# Mutational analysis of a minibinder against a Bacillaceae AcrR-family regulator

The target was an AcrR-family DNA-binding transcriptional regulator from Bacillaceae.

Target sequence: MKEAIRDAAVRHFNAYGYEGVKMNRIAEELGIRKQSLSYHYASKSKLLTDTYANAMKEEVIFLEEFFCQAKSLEPKETLTQLLKETQQRYYKQPSVAFLQSMSFKAPLETSDLIISYYREYLHAFKQQIMNIANHPIITCTPDQLATSFITLFDGLVIQLVYENAESFHRSSQISFEIFWKGATYLE

Starting binder sequence: GALEYLRELAAEVDLKDDDAFKTVAGTMHSYFRAAIRNGASDEELKGMRELYRSFQRRYLEAKR

Here is the predicted structure of the unmutated complex.
Amino acid sequence: MKEAIRDAAVRHFNAYGYEGVKMNRIAEELGIRKQSLSYHYASKSKLLTDTYANAMKEEVIFLEEFFCQAKSLEPKETLTQLLKETQQRYYKQPSVAFLQSMSFKAPLETSDLIISYYREYLHAFKQQIMNIANHPIITCTPDQLATSFITLFDGLVIQLVYENAESFHRSSQISFEIFWKGATYLE
Amino acid sequence: GALEYLRELAAEVDLKDDDAFKTVAGTMHSYFRAAIRNGASDEELKGMRELYRSFQRRYLEAKR
Repeated sequence: MKEAIRDAAVRHFNAYGYEGVKMNRIAEELGIRKQSLSYHYASKSKLLTDTYANAMKEEVIFLEEFFCQAKSLEPKETLTQLLKETQQRYYKQPSVAFLQSMSFKAPLETSDLIISYYREYLHAFKQQIMNIANHPIITCTPDQLATSFITLFDGLVIQLVYENAESFHRSSQISFEIFWKGATYLE
Repeated sequence: GALEYLRELAAEVDLKDDDAFKTVAGTMHSYFRAAIRNGASDEELKGMRELYRSFQRRYLEAKR
């Protein structure tokens, strides 16, 4: 039941924003009474924070599984495949779009929780990129690789949230090529 | 610094222009992610989110 409620909540938060979501509309979509929904989630704020926590947990799991499976790839292919899957998942998985928007747009009373989850994600992401820096083709430090890639990755995600896939694709190609030249530069 | 700049940017935008709103919102979000990466305090991060929420509220009111 909670999973079905969270899935509907993701679609409603994506469609209407936090302010526009109404709990009775979620209950109606699921074919349950509002009292049944309220039993699981006493407020919209509680529904948001549980839904966000679940989406972030899934994103950390994705990250771990992606880099585990990518061990057989060269570092360049690993990073370009991650960018490709980021774009695809953003449009195909409502929880990913929800996560990327609500990390910033969520109401103030949820700030501590959301920031805490985002820091955990960022730590995991940084560790995965730093591990790639052990490969001989990488000539910059692990910190340089992770900092520069995550910086361009964040800018690209902003384009998905506020612009479109075409902007993401064009910027991704341009910025990654320059980044890669720097990351593999031989003096 | 960054929060002060963002406040000035938000104050000057035409809130009836949807593209201008999205551009400023995107700028705020970008600074927020940079602040987290650079180890900003919880208080500074909350300030950036407070600014966005105030800005969004003004935008929605302007569209009535």

All structures and binding changes were computed predictions for each variant, not measurements.

## 1. R37W

Compared with the parent sequence, the R37W mutant showed a predicted loss of affinity. R37, on binder helix 2, had contacted target T151 and formed a salt bridge with D154. Tryptophan instead lay against target K126, A146, T147 and I150, which apparently did not compensate for the lost charge pair.

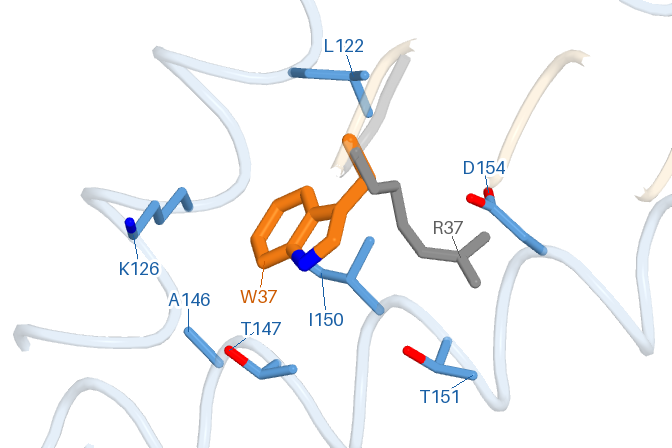
R37W near target I150, T151 and D154, with the old side chain gray, the new one orange and target residues blue. The close-ups each come from a single predicted structure, whose polar contacts are dashed; some don't hold up in repeat predictions, and the text doesn't count them.

## 2. S30W and I36W

For S30W with I36W, the prediction was weaker binding. In helix 2, W30 leaned on target I158, which serine had only grazed, and W36 extended beyond target Y118 to I115 and R119. Binder R49 lost contact with target A106, but the contacts did not clearly explain the decline.

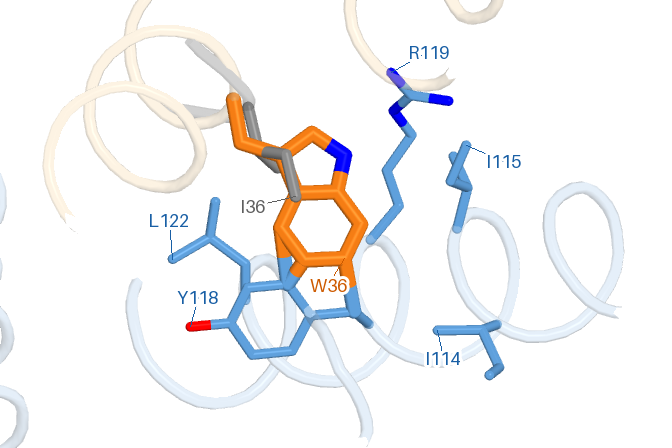
I36W with target I115, Y118 and R119.

## 3. R37M

R37M lowered the predicted affinity. Methionine met target I150 but gave up T151 and the D154 salt bridge. Like tryptophan it was uncharged, suggesting that hydrophobic contact was a poor substitute for a cation here.

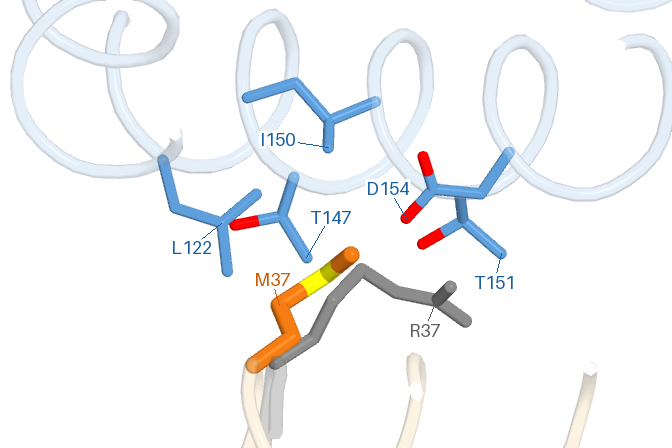
R37M with target I150, T151 and D154.

## 4. H29K and I36V

Relative to the parent sequence, the H29K/I36V mutant showed a large predicted loss of affinity and could not be docked reliably. H29, in helix 2, had nestled among target F104, I158 and Y162, hydrogen bonding to the tyrosine. Lysine may have suited this hydrophobic site poorly, although shortening I36 beside target Y118 could also have contributed.

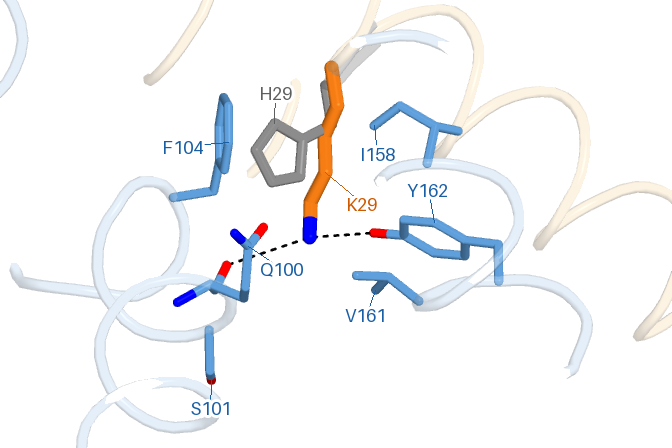
H29K with target F104, I158 and Y162.

## 5. H29Y and K46N

The predicted verdict on H29Y with K46N was much weaker binding, with no trustworthy placement on the target. Tyrosine was bulkier than the histidine that had bonded to target Y162, and asparagine removed the helix 3 charge that had paired with target D112. Either could have been responsible.

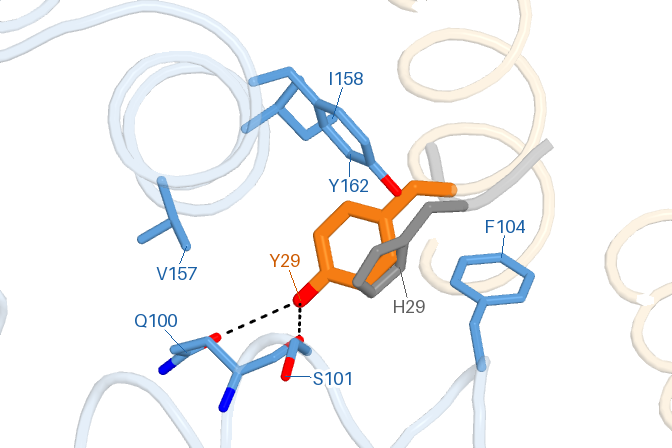
H29Y with target F104, I158 and Y162.

## 6. G26D and F32R

Together, G26D and F32R sharply lowered the predicted affinity and left the binding mode uncertain. Both lay in helix 2, where G26 had only skirted target I158 and Y162, and F32 had rested against target F104. Replacing that aromatic contact with a charge was a plausible, though unisolated, cause.

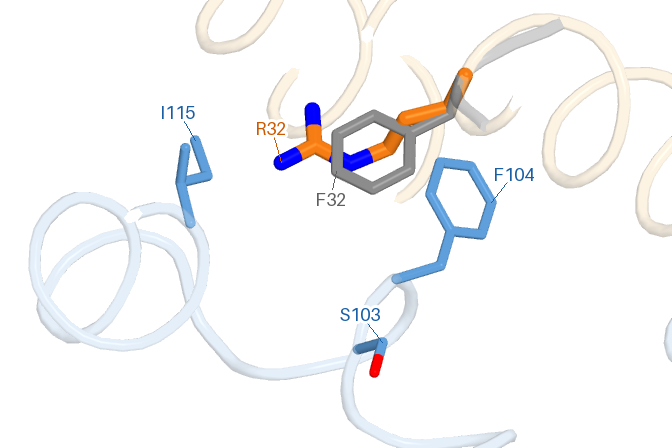
F32R, laid onto the earlier design's pose, with target S103, F104 and I115.

## 7. A25E and M28R

Against the parent sequence, the A25E/M28R mutant lost predicted affinity. In helix 2, E25 formed a salt bridge with target K105 and contacted Y162, which alanine had scarcely reached. R28 still met target F104, but binder R49 lost contact with F104 and A106. A charge beside the phenyl ring may have outweighed the new salt bridge.

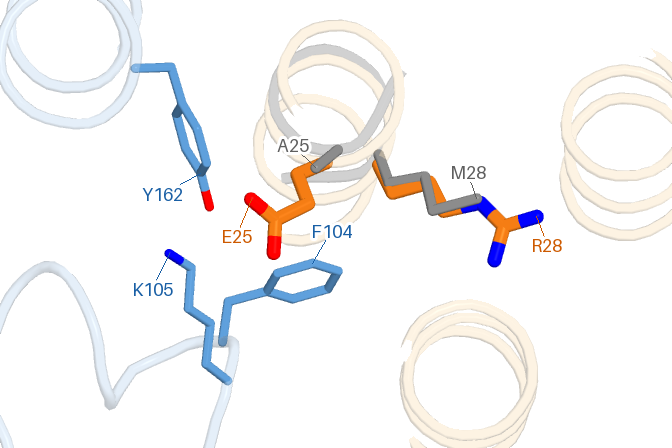
A25E and M28R with target F104, K105 and Y162.

## 8. M28Q and R37K

For M28Q with R37K, the computed outcome was weaker binding. Q28 remained against target F104, while K37 kept the salt bridge to target D154 but lost T151. Binder R33 also lost its hydrogen bond to target Y118. Either position 28 preferred a nonpolar residue, or charge alone was insufficient at 37, or both.

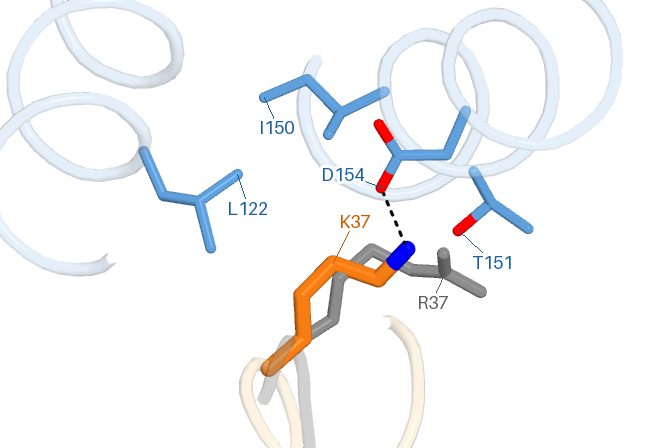
R37K with target I150, T151 and D154.

## 9. R53H

R53H raised the predicted affinity, and this mutant became the parent sequence. R53, in helix 3, had paired with target E19, hydrogen bonded to the K105 backbone and touched P107 and L108. Histidine gave up E19 and P107, kept L108, and bonded to the backbones of both K105 and A106. A compact polar ring seemed to suit this helix-to-loop turn better than a long cation.

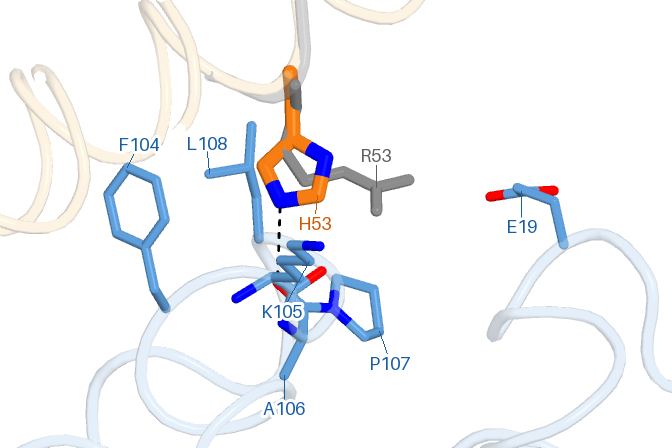
R53H with target E19, K105, A106, P107 and L108.

## 10. H29F and R33L

Compared with the parent sequence, the H29F/R33L mutant showed a large predicted loss of affinity and yielded no dependable complex. Phenylalanine could not reproduce the H29 hydrogen bond to target Y162. Leucine could neither pair with target D154 nor bond to Q100 and Y118, as R33 had from helix 2. Losing these polar anchors probably destabilized the interface.

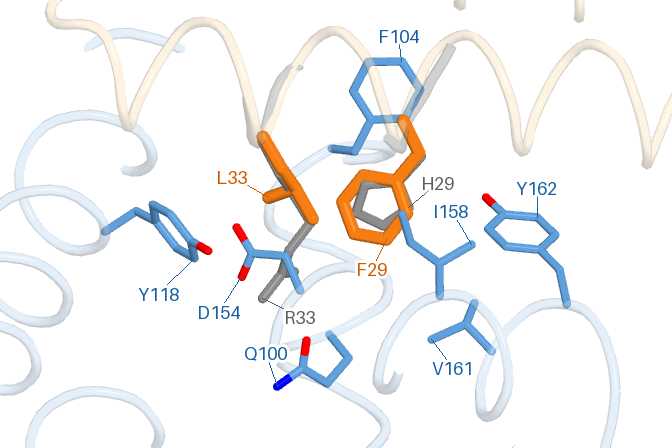
H29F and R33L with target Q100, Y118, D154 and Y162.

## 11. G26S and R33K

The prediction for G26S with R33K was stronger binding, and both mutations were carried forward. S26 settled against target Y162, which glycine had hardly reached. K33 preserved the target D154 salt bridge, Y118 hydrogen bond and I158 contact, though not the Q100 bond in this model. Serine may have filled a small gap, but neither mutation was tested alone.

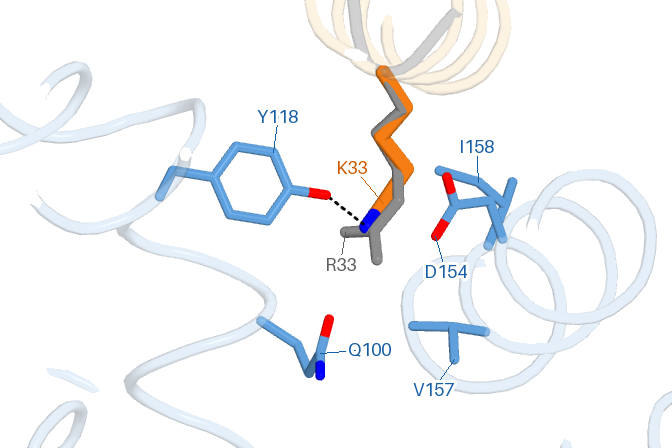
R33K with target Q100, Y118, D154 and I158.

## 12. A25V and F32W

A25V and F32W jointly raised the predicted affinity, giving a new parent sequence. V25 made fuller contact with target Y162 than alanine had. W32 retained the phenylalanine's contacts with target F104 and Y118 and added S103. The larger hydrophobic side chains probably fitted this aromatic surface more closely.

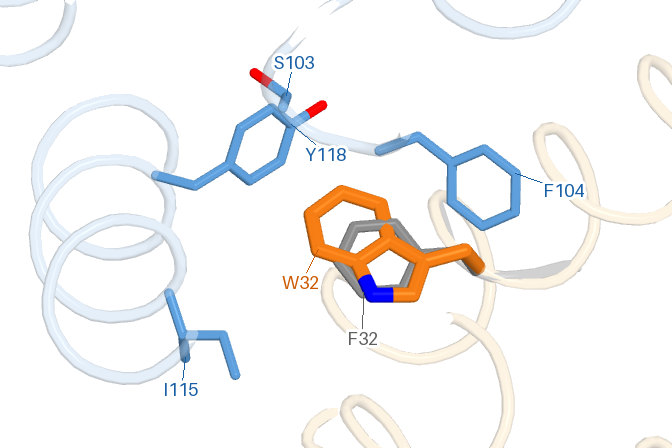
F32W with target S103, F104 and Y118.

## 13. W32M

Relative to the parent sequence, the W32M mutant showed a predicted drop in affinity. Methionine kept target F104 and reached I115 but lost S103 and Y118, while binder I36 lost target R119 and L122. A flexible chain appeared to support this region less well than a ring.

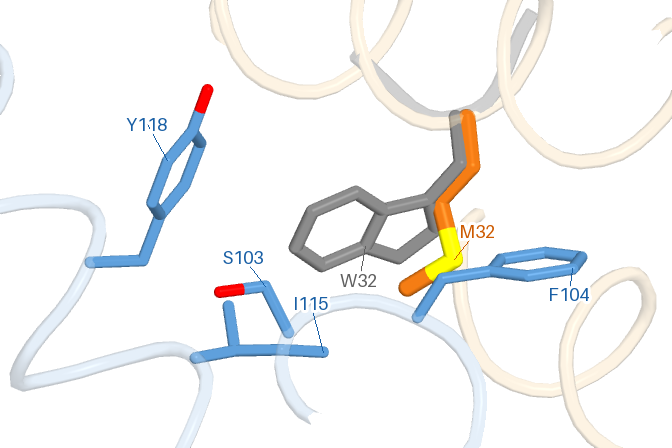
W32M with target S103, F104, I115 and Y118.

## 14. S30N and L45K

For S30N with L45K, the predicted result was much weaker binding. N30 touched target I158, as serine had. In helix 3, however, K45 lost the leucine's hydrophobic contact with target I115 and placed a positive charge near R119, making repulsion a likely contributor. Binder K33 also lost its hydrogen bonds to target Q100 and Y118.

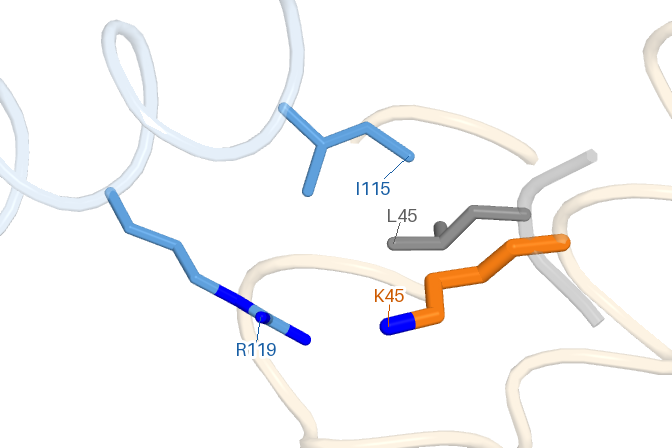
L45K with target I115 and R119.

## 15. S26D

S26D left the predicted affinity essentially unchanged and was not adopted. Aspartate maintained contact with target Y162 despite approaching the like-charged E163. This tolerance pointed to F32R as the more damaging mutation in mutant 6, although the backgrounds differed.

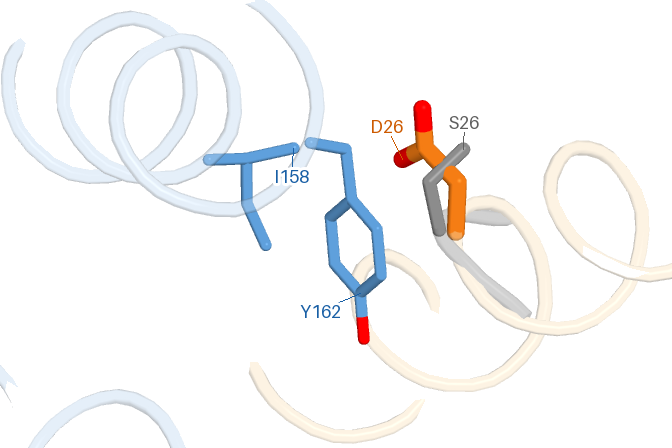
S26D with target I158 and Y162.

## 16. W32Y

Compared with the parent sequence, the W32Y mutant showed no appreciable change in predicted affinity, and tryptophan was retained. Tyrosine kept target F104 but lost S103 and Y118. Since methionine had lost the same contacts and fared worse, an aromatic ring against F104 seemed to matter more than tryptophan's reach.

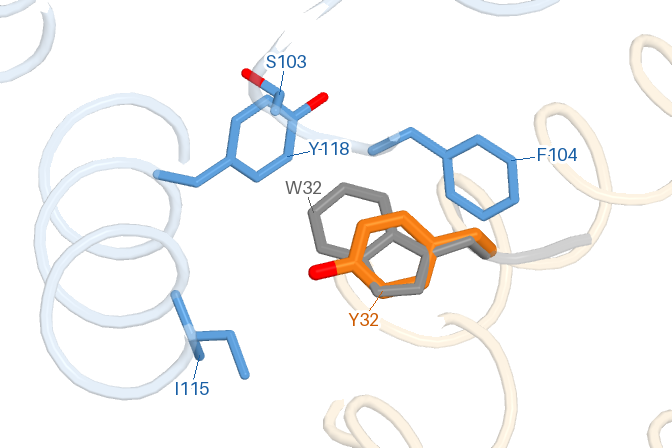
W32Y with target S103, F104 and Y118.

## 17. K33H and Y52R

The computed verdict on K33H with Y52R was much weaker binding. H33 still bonded to target Y118 but lost the D154 salt bridge, Q100 and I158. In helix 3, R52 kept the tyrosine's contacts with target F104 and K105 but brought a positive charge close to that lysine. Both mutations plausibly worsened the electrostatics.

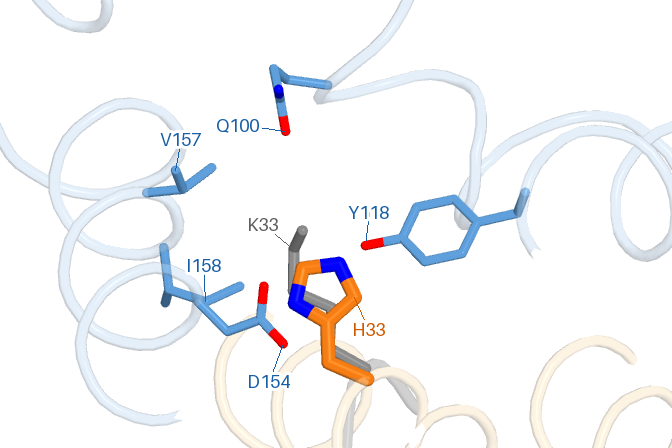
K33H with target Q100, Y118, D154 and I158.

## 18. S26A and H53F

S26A with H53F lowered the predicted affinity. A26 still touched target Y162, and F53 still met target L108, but phenylalanine could not hydrogen bond to the K105 and A106 backbones. That loss was a likely cause, although binder K33 also lost its bonds to target Q100 and Y118.

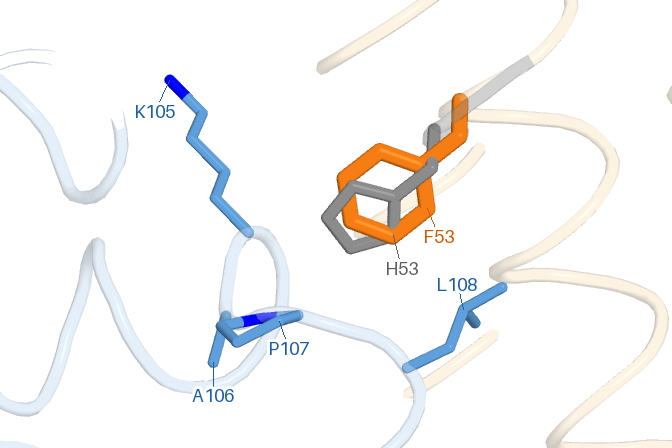
H53F with target K105, A106 and L108.

## Final design and target preferences

The best design was mutant 12, carrying A25V, G26S, F32W, R33K and R53H. It was predicted to bind far better than the starting binder, with a confidently modelled interface.

Final binder sequence: GALEYLRELAAEVDLKDDDAFKTVVSTMHSYWKAAIRNGASDEELKGMRELYHSFQRRYLEAKR

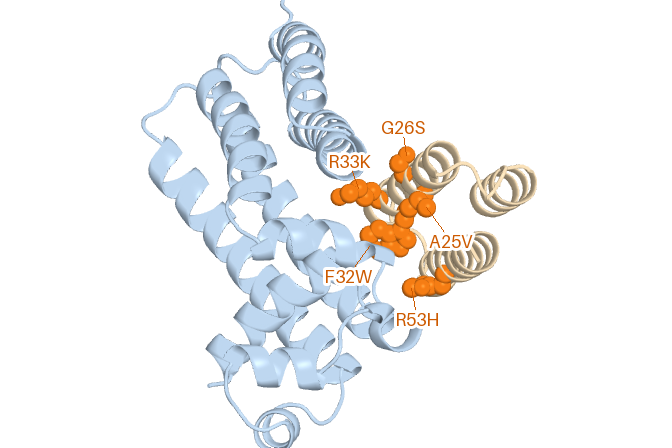
The final complex, with the target pale blue, the binder pale orange and side chains that differ from the start as orange spheres.

On helix 2, the predictions favored methionine at 28 and tryptophan or tyrosine at 32 against target F104, with V25 and S26 beside target Y162. H29 bridged these two target rings, and every mutant replacing it fared far worse, though always alongside another mutation. Target D154 favored cationic partners, lysine at binder position 33 and arginine at 37.

On helix 3, the predictions favored L45 against target I115, Y52 beside target F104 and K105, and H53 bonding to the target backbone. Binder R49 also engaged that backbone, while binder D42 and K46 paired with target R119 and D112, respectively.

The predictions disfavored uncharged residues at binder positions 33 and 37, loss of hydrogen bonding at 53, and cations at 28, 32, 45 or 52, beside target F104, R119 or K105. Most of these preferences were inferred from double mutants and remained tentative.